A nanobody against a Streptomyces SGNH esterase domain

A proline sits in a surface loop of the target, with an arginine two places before it and an aspartate just after, so that a nonpolar ring lies between opposite charges. The target is an SGNH hydrolase-type esterase domain-containing protein from Streptomyces, and the binder is a nanobody. All structures and outcomes here come from computation, and none from measurement.

Target sequence: MFLFQGVNDIKAEPGATADQLIAGYRRLADRVHAAGKCVAVATIAPYKGWPEWDPAGEAVRREVNTFLRTSGEFDAVTDFDRVLRSPDDPERILPAFDGGDHLHPNDKGMQAMADAVDLESLDCGSP

Starting nanobody: QVQLVESGGGLAKPGGSLRLSCVATGTILKDYDAGWYRQAPGKDRELVAEISFRGGTYYADSVKGRFTISRDDAKNAVYLQMSDLKSEDTAVYYCNIFPANTPHVIGRGDNYWGQGTRVTVSS

Here is the predicted structure of the unmutated complex.
């Protein structure tokens, strides 16, 4: 099971805390593992420049991404934040990947995301 | 074998300064992004600062304006200059590097962590 909806959760619930989002990721991983399946997650891409972006949402994004990268609770973590971010300005999507609104990747950005997914990482080590 | 060795931790008073160093061996740092994380007792590890392979920086709000991350690729090292230290900065500080040009899946032998250096800020 592959999950990458974190930015929509930040946008959809203004004022949602990182603890609330992290608890949601944990509950979902627990349910997937209880079913004997793998869970793969992706970090949340930057979106500074989107009209609803604010520093509080950015802080939540950073804290959730740290949890996703470091918790060890997921079978695979695909780092879409690093794939899509500008190395000169990491709170923003790289301009070459930006579809024009600072949130939605263009075709090159979508290709970079697709190339980042390791299909073998979605195998729970089955014999 | 890639190894990261942190140093420069210790005891400081509030308002004091420390400089943390992280030296990489077994790889060439210039092709990596690097970061400093910290973990206080009973808490989750948190990001303190990051520096990209191109020098772009990122700071946690709690340290912005007080801490400076830098890199010296010729010395294969990453630094964290810590100023105006506060008791809430007390933690074990960890250096982390990850490849700038091919990273897709964390934990596939392309992220590396140091053993940590302890920072204690107390009056």

Residues are numbered sequentially along each chain, without an antibody numbering scheme. Every edit is to the binder, and each design is built on and compared with the reference, meaning the best design so far.

1. With D33Y in CDR1, the binder's predicted hold on the target is looser than that of the starting design, which remains the reference. Asp33 forms a salt bridge with target Arg85, whereas the tyrosine variant cannot be placed reliably on the target. A neutral, bulky ring cannot supply the countercharge, which is a likely cause.

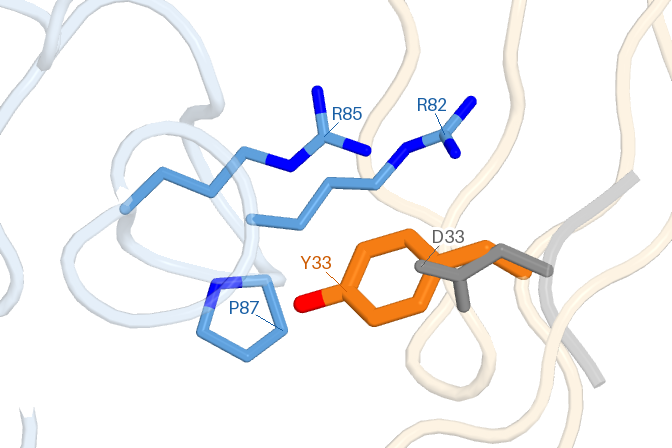
D33Y near target Arg82, Arg85 and Pro87, with the old side chain gray, the new one orange and the target's residues blue. Dashes in these pictures mark polar contacts in a single prediction; the text counts only contacts that most of the models share.

2. If the binder takes S52D, Y58L and Y59F in CDR2 and R108T in CDR3, its complex is expected to form far less readily. In the reference, Ser52 hydrogen-bonds to the backbone of target Pro87, Tyr58 lies against target Arg62 and Glu91, Tyr59 grazes that arginine, and Arg108 meets target Ser121. The variant has no dependable binding mode. Aspartate is a poor replacement for a hydroxyl donor, but the four edits cannot be separated, and all are dropped.

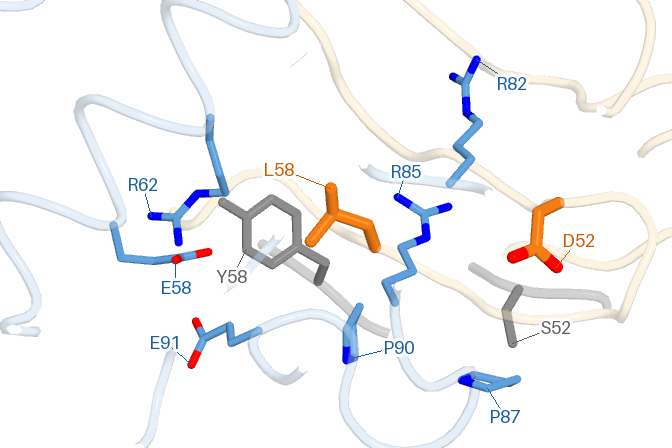
Y58L and S52D near target Arg62, Arg85, Pro87 and Glu91.

3. Introducing R108F alone greatly decreases the predicted affinity, and the reference stands. Arg108 rests against target Ser121, while with phenylalanine the position of the whole binder becomes uncertain. A hydrophobic ring may suit this polar, acidic stretch of the target poorly, although one lost contact hardly explains so large an effect.

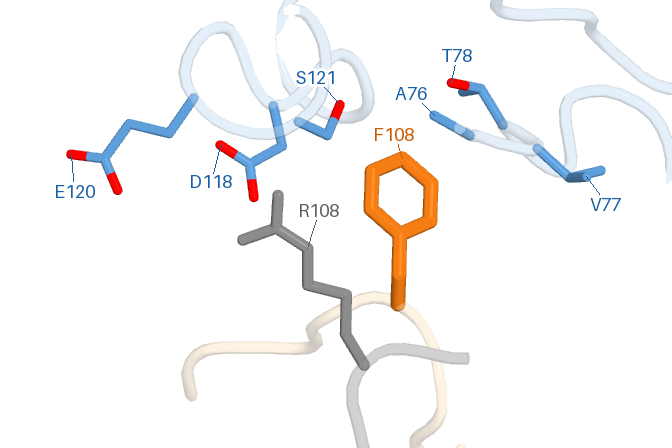
R108F, with the variant laid onto the earlier pose, near target Asp118, Glu120 and Ser121.

4. The Y58N variant is predicted to bind more avidly than the reference, and replaces it. Where the tyrosine presses against target Arg62 and Glu91, the asparagine only brushes these two and target Glu58. Binder Lys64 also comes close to target Arg62, a pairing of like charges. Contacts alone do not account for the gain, but a compact polar amide may fit among these charged side chains more easily than a large ring.

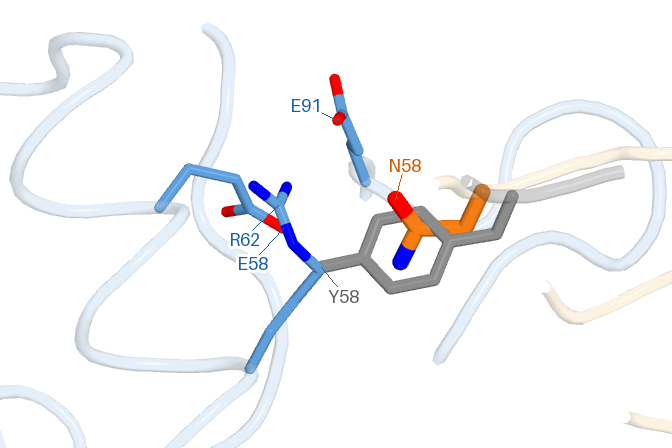
Y58N beside target Glu58, Arg62 and Glu91.

5. Judged against this new reference, a design with S52E, R54M, N58Q and I106V has a far looser predicted hold and is set aside. No trustworthy pose emerges. The edits remove the Ser52 hydroxyl and the salt bridge from Arg54 to target Asp88, and lengthen the lightly engaged Asn58. They also trim Ile106, which lies against target Arg69, Val77 and Asp79. Any of these changes could contribute.

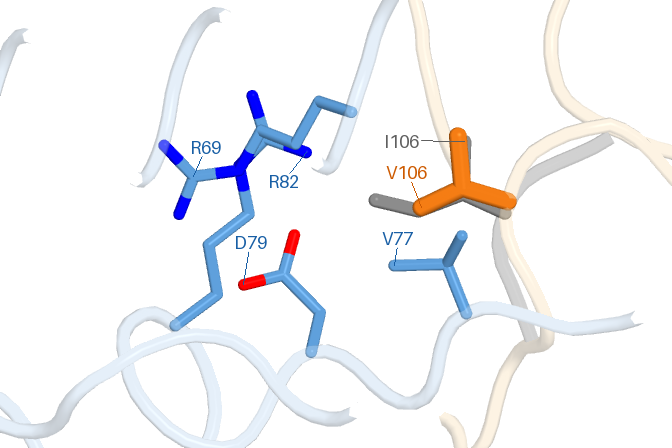
I106V near target Arg69, Val77, Asp79 and Arg82.

6. With F53W, T57H, N58G and Y59L together in CDR2, the complex is expected to form less readily, so the reference is kept. Tryptophan preserves the contact of Phe53 with target Pro87, and histidine, like Thr57, just reaches target Pro90. Gly58 has no lasting contact. Target Arg62 loses both its hydrogen bond to the backbone of binder residue 59 and its salt bridge with framework Asp61, while binder Lys64 moves away. Weaker anchoring at this arginine is a plausible cause, though it cannot be traced to one edit.

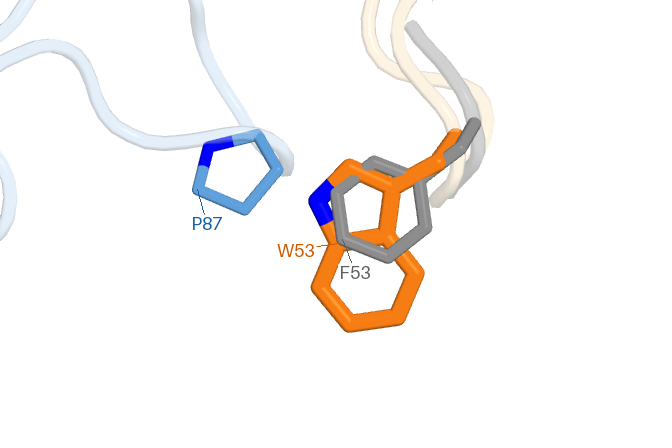
F53W beside target Pro87.

7. Introducing G107R into CDR3 decreases the predicted affinity, and the edit is not kept. The glycine has no persistent partner, whereas the arginine forms a salt bridge with target Asp118 and touches target Ser121. These added contacts leave the result unexplained. Glycine can adopt backbone shapes that are costly for other residues, and the loop may pay more than an exposed ion pair returns.

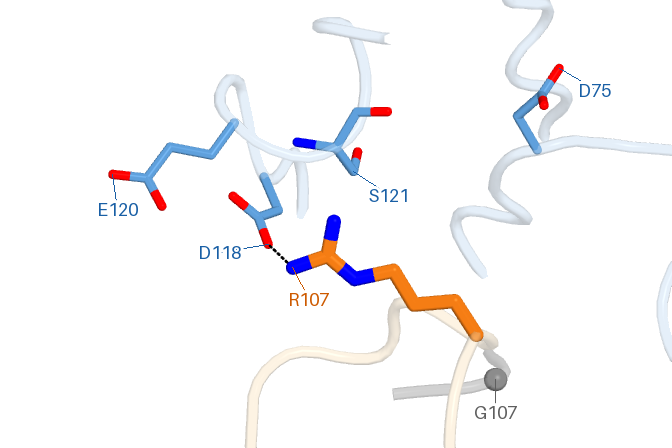
G107R near target Asp118, Glu120 and Ser121.

8. The F53T variant is predicted to bind less avidly than the reference, which stays. Phe53 lies against target Pro87, but the short threonine makes no stable contact, and the backbone hydrogen bond from binder Tyr59 to target Arg62 also disappears. Aromatic faces pair well with proline rings, so the loss probably reflects an uncovered proline and a less well seated CDR2.

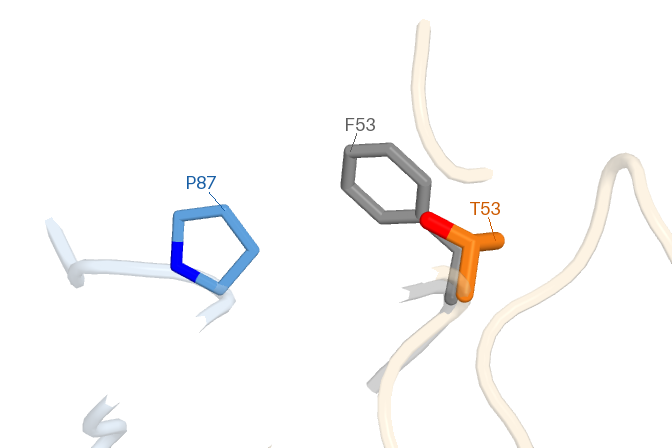
F53T beside target Pro87.

9. With S52T, the predicted hold on the target is far firmer, and this design becomes the reference. Like serine, threonine touches target Pro87 and hydrogen-bonds to its backbone, but it also reaches target Pro90. The extra methyl group probably fills space between the two prolines, and branching may steady the hydroxyl in its bonding position.

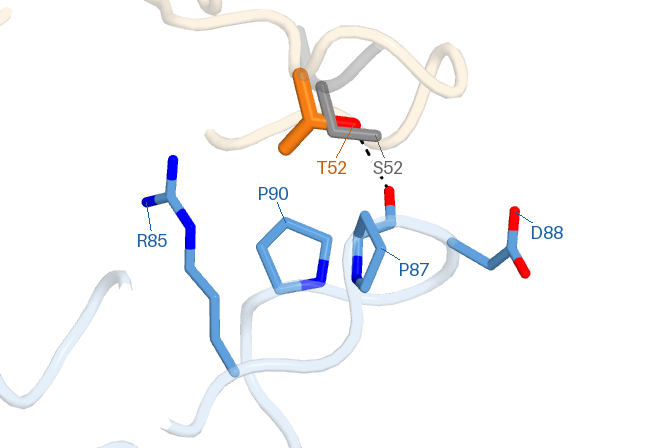
S52T among target Arg85, Pro87, Asp88 and Pro90.

10. If the binder takes T52Y, N58R, F98Y and V105T, the complex is expected to form far less readily, and the edits are discarded. The variant cannot be docked with any certainty. In the reference, Thr52 fits against both target prolines, Asn58 meets target Pro90, Phe98 meets target Arg82, and Val105 meets target Val117 and Asp118. Tyrosine may be too large for position 52, and Arg58 may be repelled by target Arg62, but neither idea is tested alone.

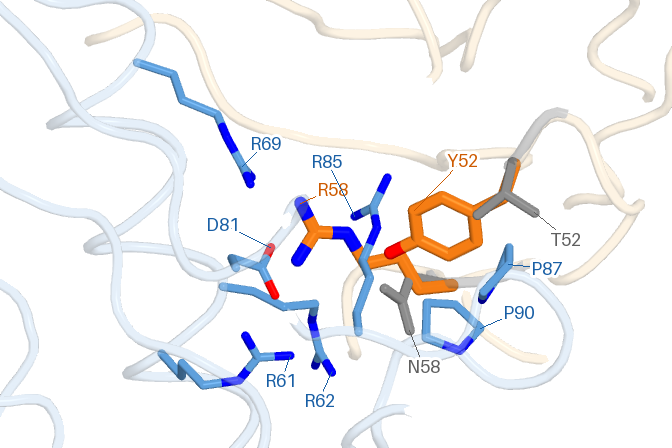
T52Y and N58R, with the variant laid onto the earlier pose, near target Arg62, Arg85, Pro87 and Pro90.

11. Introducing F98Y by itself into CDR3 leaves the predicted affinity about the same, and the reference keeps its phenylalanine. Either ring lies against target Arg82, a pairing that commonly suits arginine. The hydroxyl finds no new partner, and this edit alone is unlikely to explain the previous result.

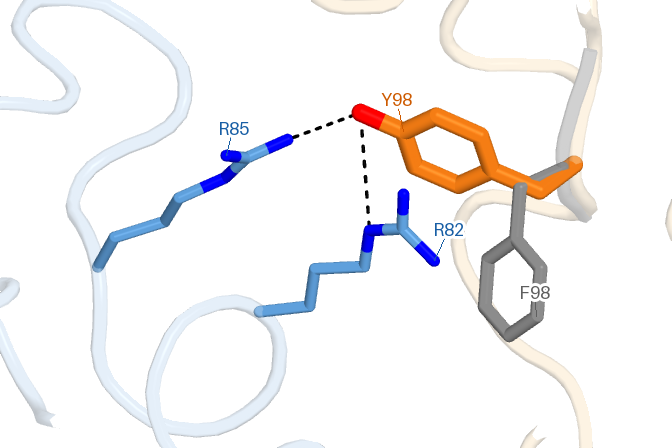
F98Y near target Arg82 and Arg85.

12. A design with F53Y, F98Y, V105I and I106T is predicted to bind about as well as the reference, and does not displace it. Both tyrosines keep the contacts of the phenylalanines they replace. Thr106 gives up the contacts of Ile106, but Ile105 leaves target Val117 and Asp118 to take over two of them, touching target Arg69 and pairing backbone to backbone with target Val77. CDR3 appears to slip by one residue, which may compensate for the loss.

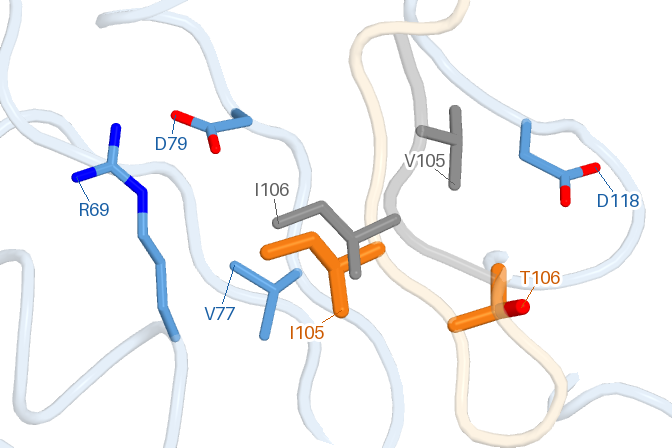
V105I and I106T, with the old binder laid onto the new pose, near target Arg69, Val77, Asp79 and Asp118.

13. With R54E in CDR2, the predicted hold is far looser, and the arginine is retained. Both side chains touch target Pro87, but the salt bridge with target Asp88 gives way to two neighbouring negative charges. Since the proline contact survives, the switch from attraction to repulsion is the probable cause.

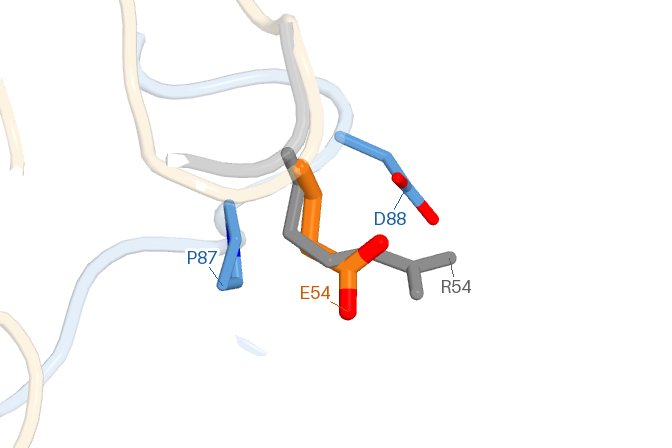
R54E beside target Pro87 and Asp88.

14. If the binder undergoes T57R, its complex is expected to form about as readily, so the reference is unchanged. Threonine and arginine both only skim target Pro90. The position seems to lie at the rim of the interface, where a long charged side chain can point into solvent.

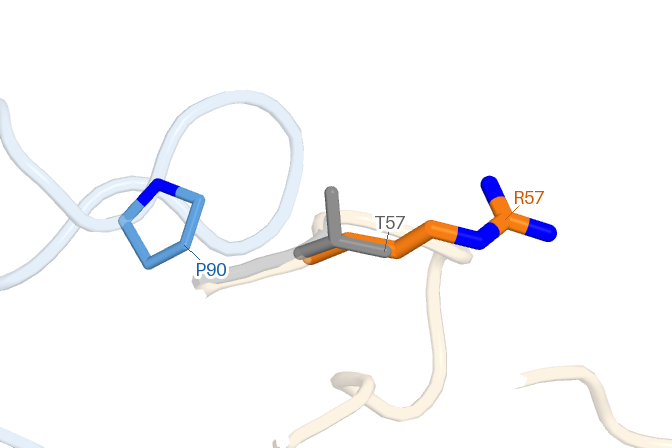
T57R near target Pro90.

15. Introducing F53Y, N101Y, I106T and G107R increases the predicted affinity, and all four pass into the new reference. The binder shifts on the target. Tyr53 stays against target Pro87, and Tyr101 lies on target Arg82 and Val83, where asparagine had no regular contact. Residue 106 leaves target Arg69, Val77 and Asp79 for target Asp115, while Arg107, like the glycine, has no lasting partner. The new aromatic contact is an appealing explanation, but no design isolates it.

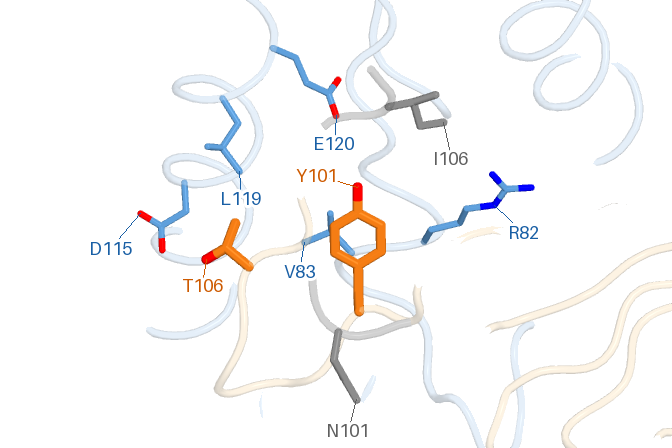
I106T and N101Y, with the old binder laid onto the new pose, near target Arg82, Val83 and Asp115.

16. The N58Y variant, which restores the starting residue, is predicted to bind less avidly than the reference and is not adopted. Both side chains meet target Arg62 and Pro90. Binder Glu50 gains a salt bridge with target Arg82, but the backbone of binder Tyr59 loses its hydrogen bond to target Arg62. As in design 4, the ring may be too bulky for this segment to settle well.

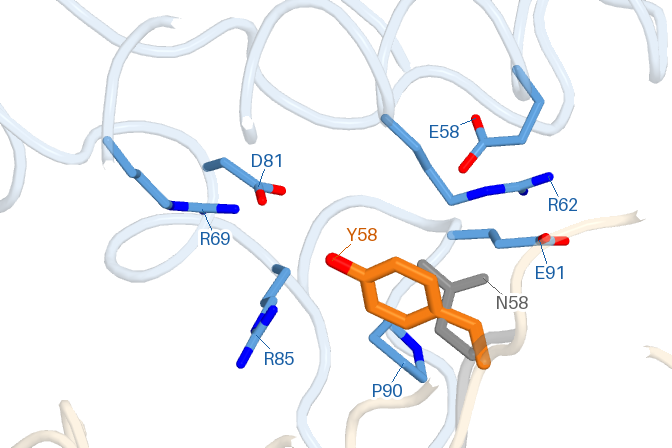
N58Y near target Glu58, Arg62, Pro90 and Glu91.

The best design overall is design 15, which carries S52T, F53Y, Y58N, N101Y, I106T and G107R. It is predicted to bind far better than the starting nanobody, and its interface is modelled with confidence.

Final nanobody: QVQLVESGGGLAKPGGSLRLSCVATGTILKDYDAGWYRQAPGKDRELVAEITYRGGTNYADSVKGRFTISRDDAKNAVYLQMSDLKSEDTAVYYCNIFPAYTPHVTRRGDNYWGQGTRVTVSS

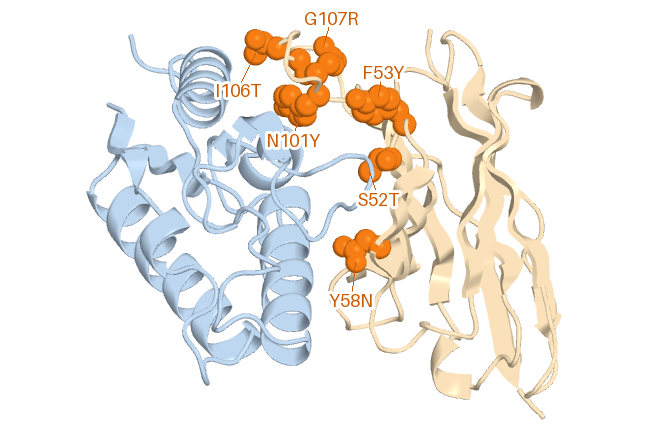
The final complex, with the target pale blue, the binder pale orange and the side chains that differ from the start as orange spheres.

The predictions favor a binder that closely complements the target loop from Arg85 to Pro90. Acidic side chains at binder positions 33 and 50 pair with target Arg85, and arginine at 54 pairs with target Asp88. Target Pro87 is best served by threonine at 52, which bonds to its backbone and also reaches target Pro90, and by phenylalanine or tyrosine at 53. Near target Arg62, asparagine is preferred at 58, with the Tyr59 backbone and Asp61 engaging the arginine. Aromatic rings at 98 and 101 cover target Arg82 and Val83, while framework Tyr37 and Trp113 rest on target Thr66 and Thr70. Position 57 tolerates threonine or arginine.

The predictions disfavor tyrosine in place of the acid at 33, a negative charge at 54, a short polar side chain at 53 and tyrosine at 58. Phenylalanine at 108 is also disfavored in the starting design. Every design with an acidic or bulky residue at 52 fares much worse, though always alongside other edits. An added salt bridge at 107 or 50 does not by itself signal stronger predicted binding.